# Edits to a minibinder against a DUF2845 domain-containing protein

The target was a DUF2845 domain-containing protein from Pseudomonadaceae.

Target sequence: MNPITYCLAGMMLLMLAAGAQAATMRCDSGLISTGDTILVVMEKCGEPASRQVNHPEVDTAGQTVQGAVMVEHWLYGPTHGMSYHLRFIDGRLVQIRSQR

Starting binder sequence: SDSFMKEILEILQEVAEDYAENGKLSEEAKEDTIFMVEMLTDMLEEDDELSEEHREFYAYLLKEFKKFLA

Here is the predicted structure of the unmutated complex.
């Protein structure tokens, strides 16, 4: 019982938050939003026109330095005069910025 | 070494520049700010392995982002 009630409440929260909560972008196979993984974005939007990857810093022992993250910058478009810049931190989408 | 902190600071700077340029946040800068507040709040509440130095800096960033939502 509780899982079904929780799911219905979650759907209502999503509808209430859709206009105010997360940045979104429409792609060929659906909407993406901040918080989505690289895999979800690639699946829904396909390959970007440009992809830049800054790998995490590692120490001399080959271990990732504390606080080091992987950063990716993706460019989609231009399509109909609009381009989108996406920033990922450790495989999660954190920023969507549009540009004419 | 602290590239996560650098990335979050860069986003804060972008939001601050947007505000200074327009006298208010654009919708995209507001969305960035809201997402950062949620993420930093979750990190400070849930990550038991943060150093005290990192906790203080993330709390500072959280406070700065929140100023734009006031």
């Amino acid at each position: 019982m509780n899982p079904i009630t929780y799911c219905l409440a979650g759907m209502m929260l999503l509808m209430l938050a859709a206009g105010a909560q997360a940045a979104t972008m429409r792609c060929d196979s659906g909407l993406i939003s901040t918080g989505d993984t690289i895999l979800v974005v690639m699946e829904k939007c396909g390959e970007p026109a440009s992809r830049q990857v800054n790998h995490p810093e590692v120490d001399t022992a080959g271990q990732t330095v504390q606080g080091a993250v992987m950063v990716e910058h993706w460019l989609y478009g231009p399509t109909h005069g609009m381009s989108y810049h996406l920033r990922f931190i450790d495989g999660r989408l954190v920023q969507i910025r549009s540009q004419r | 070494s602290d590239s996560f902190m650098k990335e979050i600071l860069e986003i804060l700077q972008e939001v601050a520049e947007d505000y200074a340029e327009n006298g208010k946040l654009s919708e995209e800068a507001k969305e960035d700010t809201i997402f950062m507040v949620e993420m930093l709040t979750d990190m400070l509440e849930e990550d038991d392995e943060l150093s005290e130095e990192h906790r203080e800096f993330y709390a500072y960033l959280l406070k700065e982002f929140k100023k734009f939502l006031a």

All structures and binding outcomes described here were computed, not measured.

## Step 1: Glu7 to Asp, Ala29 to Leu

With the starting design as the reference, editing binder Glu7 to Asp and Ala29 to Leu lowered predicted affinity. In helix 1, Glu7 had rested against target Val71 and Ile89 and formed a salt bridge with Arg87. The shorter Asp met target Ser50 instead, in a different pose, while Leu29 in helix 2 found no lasting partner. Lost reach at position 7 was a plausible but unisolated cause. Neither edit was kept.

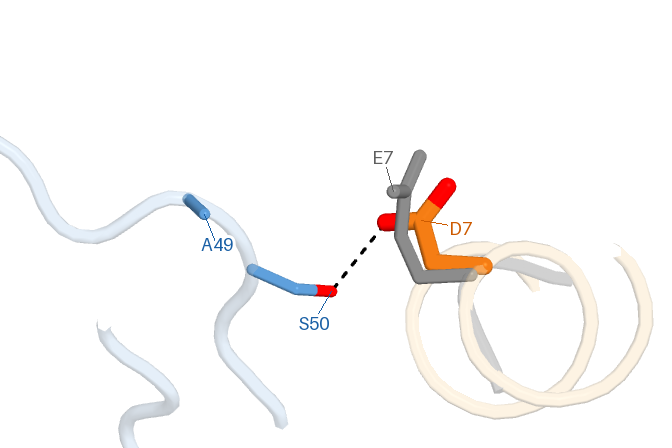
Glu7 to Asp near target Ala49 and Ser50, with the old binder overlaid on the new pose, the old side chain gray, the new one orange and target residues blue. Each close-up shows one of several predicted models, with close polar atoms joined by dashes; some don't hold up in repeat predictions, and the text doesn't count them.

## Step 2: Asp2 to Asn

Predicted binding after Asp2 to Asn was better than that of the reference. In the binder's N-terminal loop, Asp had only grazed target Gly67. Asn formed a backbone-to-backbone hydrogen bond with target Val69 and lay against Val71, although binder Ser3 lost its bond to Val69. Removing the charge probably helped the loop settle against these nonpolar residues. This variant became the reference.

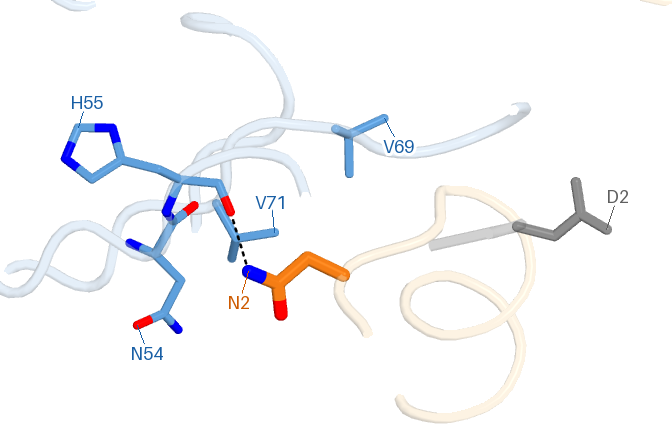
Asp2 to Asn with target Asn54, His55, Val69 and Val71.

## Step 3: Asn2 to Glu, Ser3 to Asp, Glu38 to Asp

With Asn2 to Glu, Ser3 to Asp and Glu38 to Asp, modelled binding deteriorated. Position 2 lost target Val69 and Val71, Asp3 leaned on target Ala68, and in the shifted pose binder Phe4 lost its backbone bond to target Gly67. Position 38 had been only marginally involved. Added negative charge may have unsettled the loop, and the reference stood.

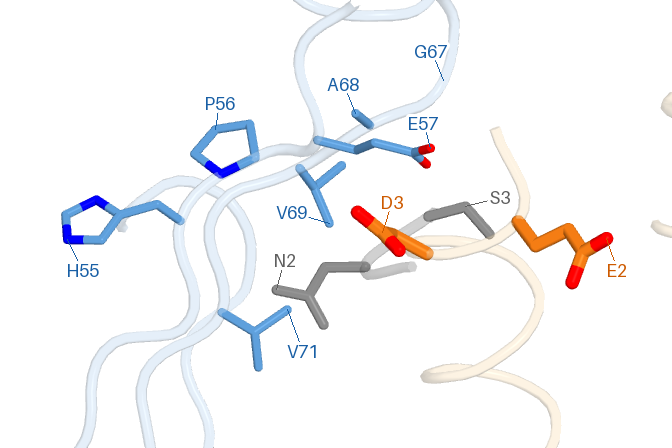
Ser3 to Asp and Asn2 to Glu with target Gly67, Ala68, Val69 and Val71.

## Step 4: Phe4 to Tyr, Phe35 to Leu, Asp42 to Leu

Together, Phe4 to Tyr, Phe35 to Leu and Asp42 to Leu kept predicted affinity near baseline. As the pose shifted, Tyr4 stayed against target Val69 and Ile89 but lacked the Gly67 bond. Leu35, in helix 2, retained target Thr34 and Val94 while losing Met15 and Gly35; position 42 remained unengaged. Positions 4 and 35 thus seemed to accept other bulky side chains, but the edits were not carried forward.

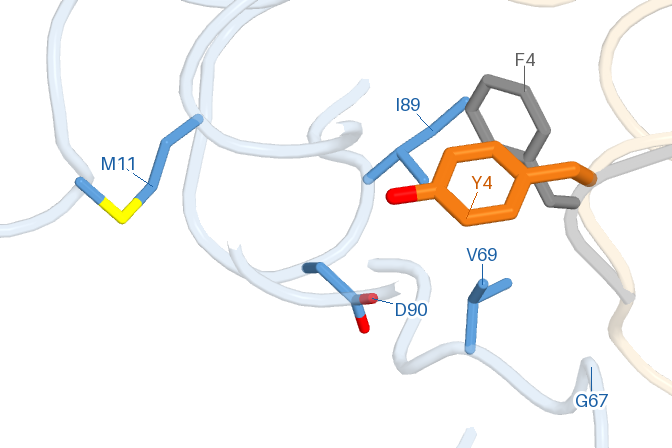
Phe4 to Tyr with target Gly67, Val69 and Ile89.

## Step 5: Glu10 to Ser, Glu28 to Thr, Glu38 to Ser

Computed binding after Glu10 to Ser, Glu28 to Thr and Glu38 to Ser was far worse than that of the reference. Position 10 traded its salt bridge with target Arg87 for a hydrogen bond. In helix 2, Thr28 lost Glu's bonds to target Ser98, Ser38 had no stable partner, and Asp32 lost its polar links to target Gln95 and Arg97. New contacts along helix 1 did not compensate. Removing acids near two arginines was a likely cost, and the edits were dropped.

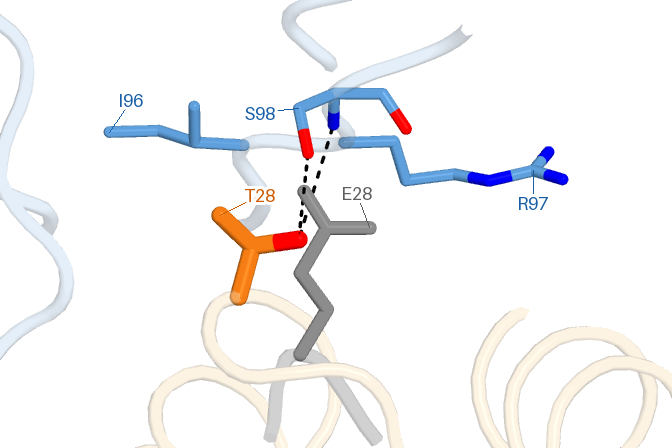
Glu28 to Thr with target Ile96, Arg97 and Ser98.

## Step 6: Met36 to Ile, Glu46 to Lys, Glu49 to Leu

For Met36 to Ile, Glu46 to Lys and Glu49 to Leu, the prediction was weaker binding. In helix 2 and the following loop, Glu46 had lain against target Leu14, while Met36 and Glu49 had brushed target Val94 and Pro3, respectively. None of the replacements held a contact, and binder Phe4 lost its packing with target Val69. No single edit could be blamed, and none was kept.

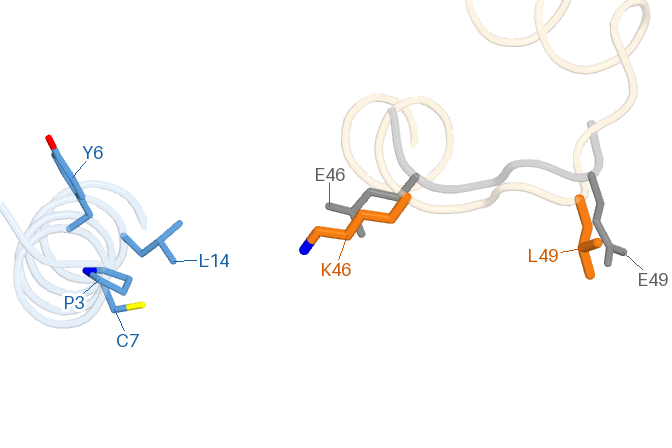
Glu46 to Lys and Glu49 to Leu with target Pro3, Tyr6, Cys7 and Leu14.

## Step 7: Glu28 to Tyr

Relative to the reference, Glu28 to Tyr left predicted affinity about unchanged. Glu had contacted target Arg97 and Ser98; Tyr spread over Thr24, Met25, Tyr84, Ile96 and Ser98 and bonded to the Thr24 backbone. The shifted pose brought binder Ile11 to target Gln95 and binder Glu14 to target Arg97, but cost binder Asp32 its polar links to both. Gains and losses apparently cancelled, and the reference kept Glu28.

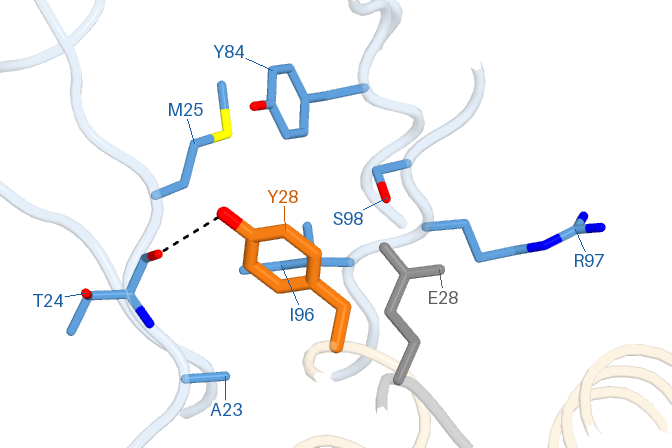
Glu28 to Tyr with target Thr24, Met25, Tyr84, Ile96 and Ser98.

## Step 8: Ser3 to Leu

After Ser3 to Leu, modelled binding was far worse than that of the reference. Ser had only skimmed target Gly67, Ala68 and Val69. Leu pressed against target Val69 and Val71, the pose moved, and binder Phe4 lost its Gly67 bond. That bond had been dispensable in step 4, so a broader displacement of the loop seemed the likelier cause in this sequence. Ser3 stayed.

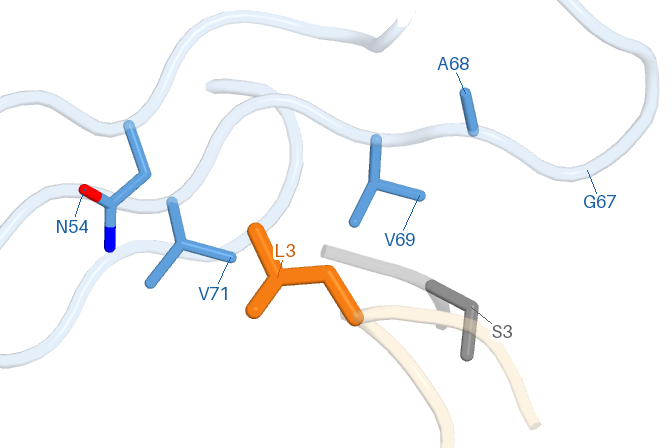
Ser3 to Leu with target Gly67, Ala68, Val69 and Val71.

## Step 9: Phe4 to Ile, Glu28 to Tyr

With Phe4 to Ile and Glu28 to Tyr, predicted binding improved. Binder Ile4 retained target Val69 and the Gly67 bond, exchanging Ile89 for the target's own Ile4. Tyr28 occupied the same patch as in step 7, with much the same changes elsewhere, and also reached target Ala23; binder Glu31 gained target Ala22. Since Tyr28 alone had been neutral, Ile4 appeared to help in its presence. Both edits entered the reference.

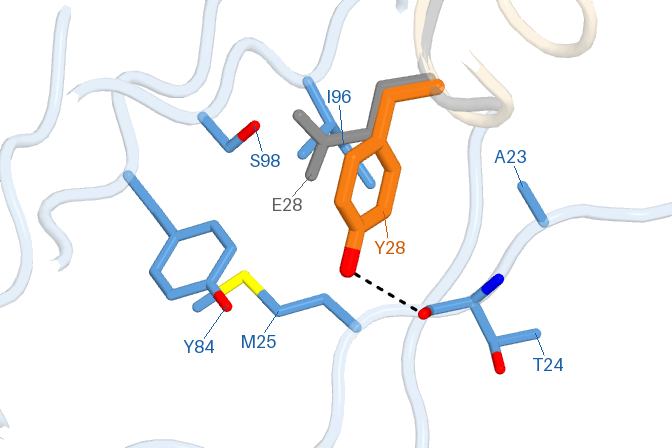
Glu28 to Tyr with target Ala23, Thr24, Met25, Tyr84, Ile96 and Ser98.

## Step 10: Ser3 to Leu

Against the new reference, Ser3 to Leu sharply lowered predicted affinity. Ser had again made only glancing contact with target Gly67, Ala68 and Val69. The variant could not be placed reliably on the target, so contacts offered no explanation. The edit was dropped.

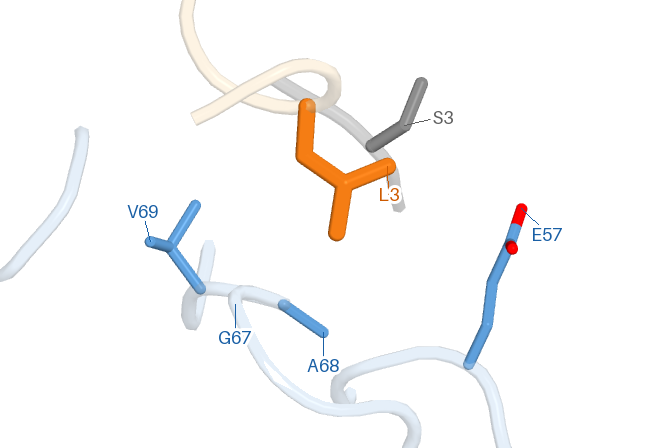
Ser3 to Leu with target Glu57, Gly67, Ala68 and Val69.

## Step 11: Asp47 to Ser

Expected binding after Asp47 to Ser was on par with that of the reference. Asp, in a binder loop, had rested on target Pro3, whereas Ser had no persistent partner. That contact seemed to contribute little, and the reference was unchanged.

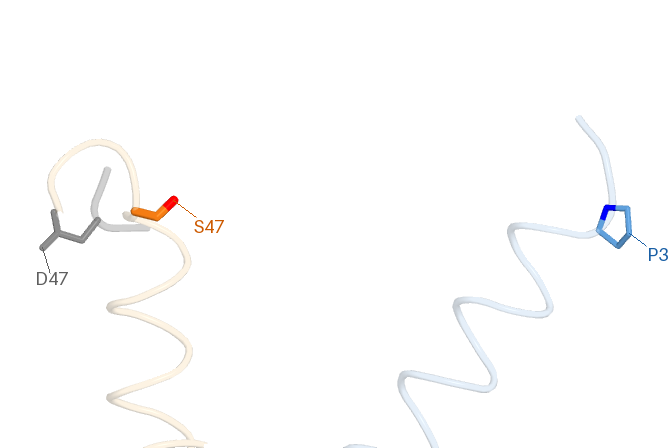
Asp47 to Ser with target Pro3.

## Step 12: Glu7 to Leu, Glu31 to Thr

With Glu7 to Leu and Glu31 to Thr, computed binding deteriorated greatly, and no dependable pose emerged. Leu could not reproduce Glu7's salt bridge to target Arg87. In helix 2, Glu31 had touched target Ala22 and bonded to the Ala23 backbone, which the shorter Thr might not reach. Either edit could have been responsible, and both were discarded.

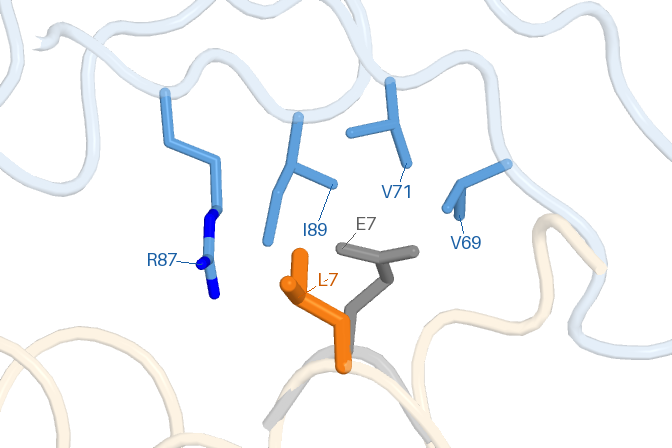
Glu7 to Leu with target Val69, Val71, Arg87 and Ile89.

## Step 13: Asn2 to Tyr, Glu10 to Tyr

Editing Asn2 to Tyr and Glu10 to Tyr took predicted affinity far below baseline. Asn2 had bonded to the backbone of target His55 and Val69, and Glu10 had paired with target Arg87. Tyrosine was perhaps too bulky for the first role and lacked the charge for the second, but the variant's placement was too uncertain to tell. The reference stood.

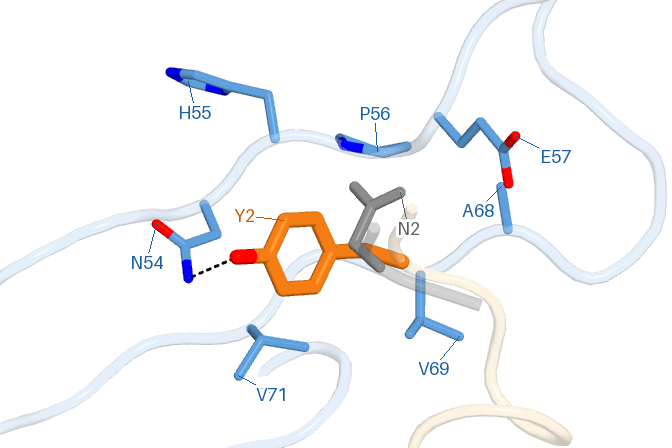
Asn2 to Tyr with target Asn54, His55, Val69 and Val71.

## Step 14: Asp32 to Leu

Predicted binding after Asp32 to Leu was far worse than that of the reference. From helix 2, Asp had lain against target Gln95 and hydrogen-bonded to the Ile96 backbone. Although the variant had no trustworthy pose, this single edit suggested that the target strand needed a polar partner there, which a hydrocarbon side chain could not supply. Asp32 was retained.

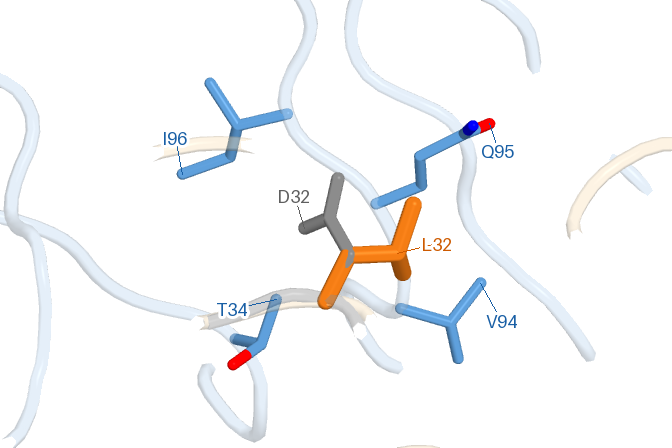
Asp32 to Leu, overlaid on the earlier pose, with target Thr34, Val94, Gln95 and Ile96.

## Step 15: Glu7 to Phe

For Glu7 to Phe, the prediction was a large loss of binding, with no well-defined pose. Glu had offered both methylene groups for target Val71 and Ile89 and a carboxylate for Arg87. Phe offered nonpolar surface alone, so lost charge, added bulk or both were the probable cause. Glu7 stayed.

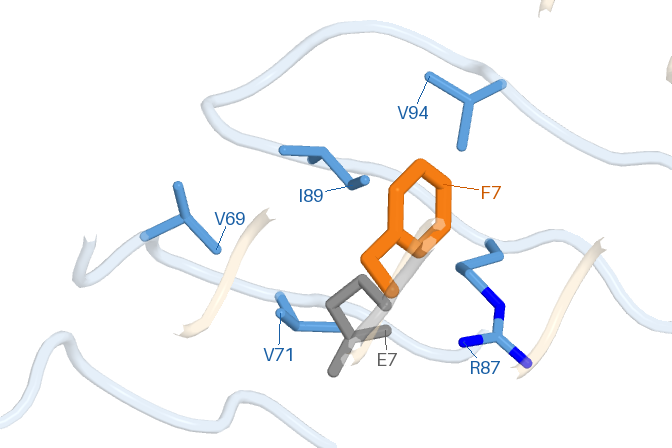
Glu7 to Phe, overlaid on the earlier pose, with target Val71, Arg87 and Ile89.

## Step 16: Ser3 to Leu, Ile4 to Phe, Met36 to Leu

Relative to the reference, Ser3 to Leu, Ile4 to Phe and Met36 to Leu raised predicted affinity. Leu3 settled on target Gly67 and Ala68, which Ser had only brushed. Phe4 regained target Ile89 and kept the Gly67 bond, while Leu36 drew back from target Val94. Binder Tyr28 and Glu31 each lost an interaction with target Ala23.

Leu3 had been costly in steps 8 and 10, so its effect evidently depended on the surrounding sequence. Having Phe4 and Tyr28 together may have let it fit, although a role for Leu36 could not be excluded. All three edits entered the reference.

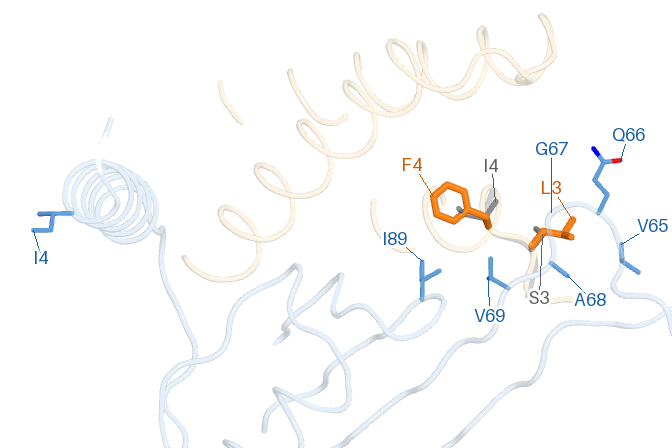
Ile4 to Phe and Ser3 to Leu with target Gly67, Ala68, Val69 and Ile89.

## Step 17: Glu7 to Phe, Tyr28 to Glu, Phe35 to Trp

Modelled binding after Glu7 to Phe, Tyr28 to Glu and Phe35 to Trp was far worse than that of the reference, and the pose was unresolved. The edits removed an acid facing target Arg87 and the ring against target Met25 and Tyr84, and enlarged the ring beside target Gly35. Phe7 might have sufficed, given step 15, so little could be concluded about Trp35. None was kept.

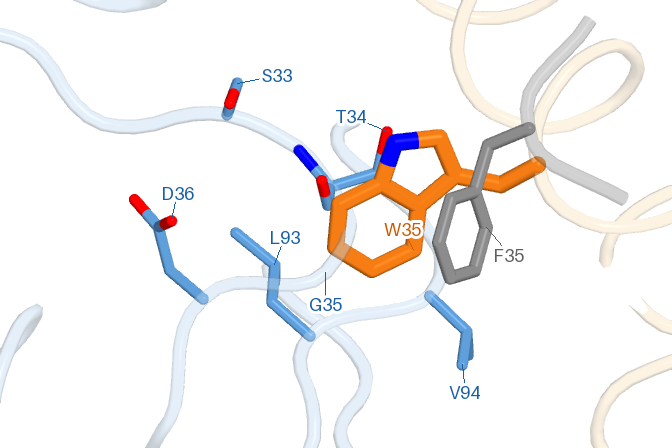
Phe35 to Trp, overlaid on the earlier pose, with target Thr34, Gly35 and Val94.

## Step 18: Leu3 to Phe, Ile11 to Leu, Tyr28 to Phe

With Leu3 to Phe, Ile11 to Leu and Tyr28 to Phe, predicted binding fell steeply. These seemingly conservative edits added bulk beside target Gly67 and Ala68, altered branching against target Arg87 and Gln95, and removed the hydroxyl that presumably bonded to target Thr24. There was no reliable pose to suggest which mattered. The reference was unchanged.

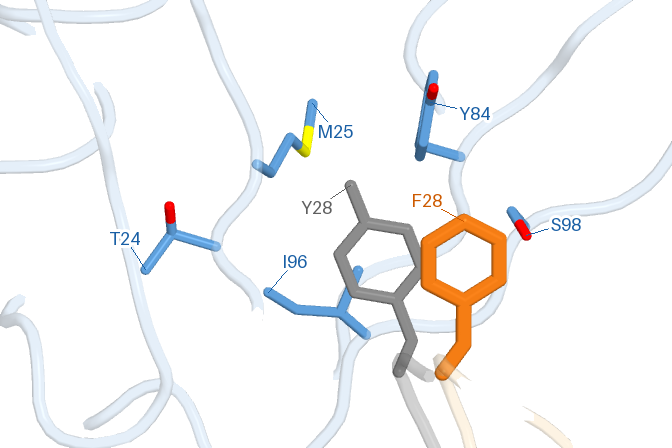
Tyr28 to Phe, overlaid on the earlier pose, with target Thr24, Met25, Tyr84, Ile96 and Ser98.

## Step 19: Ser1 to Leu, Asn2 to Trp, Glu7 to Gln

Editing Ser1 to Leu, Asn2 to Trp and Glu7 to Gln greatly lowered predicted affinity and left the binder's placement uncertain. Ser1 had bonded to target Glu57, Asn2 to the backbone of target Asn54, His55 and Val69, and Glu7 had paired with target Arg87. Disrupting these polar interactions together plausibly explained the result, and the edits were dropped.

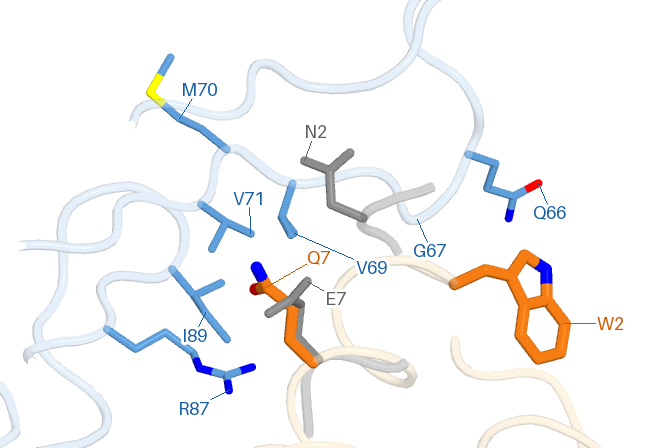
Glu7 to Gln and Asn2 to Trp, overlaid on the earlier pose, with target Val69, Val71, Arg87 and Ile89.

## The resulting design

The best design was that of step 16, with a confidently modelled interface and far better predicted binding than the start. Its net edits were Asp2 to Asn, Ser3 to Leu, Glu28 to Tyr and Met36 to Leu.

Final binder sequence: SNLFMKEILEILQEVAEDYAENGKLSEYAKEDTIFLVEMLTDMLEEDDELSEEHREFYAYLLKEFKKFLA

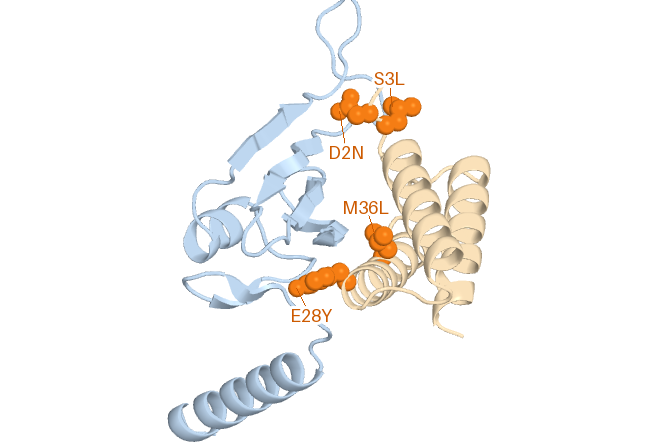
The whole final complex, with the target pale blue, the binder pale orange and side chains that differ from the start as orange spheres.

## What the target wanted from a binder

At the binder's N-terminus, the predictions favored a compact, neutral hydrogen-bonding residue at position 2, where Asn met the target's backbone. Position 4 suited a bulky, largely nonpolar side chain against target Val69, while Leu3 was acceptable only in a particular sequence context.

Along helix 1, they favored glutamates around target Arg87, most clearly Glu7, whose every replacement came with weaker predicted binding. Glu10 and Ile11 were edited only in combinations and Glu14 not at all, so their roles rested mainly on contacts.

On helix 2, they favored Asp32 as a polar partner for the target Ile96 backbone and a large hydrophobic residue at position 35 against target Thr34 and Val94. Tyr28 supplied both a ring and a hydrogen bond near target Thr24, although it brought no gain alone.

The predictions argued against acids at position 2, Leu3 as a lone edit, and trading the polar contacts at positions 2, 7 and 32 for hydrophobic bulk.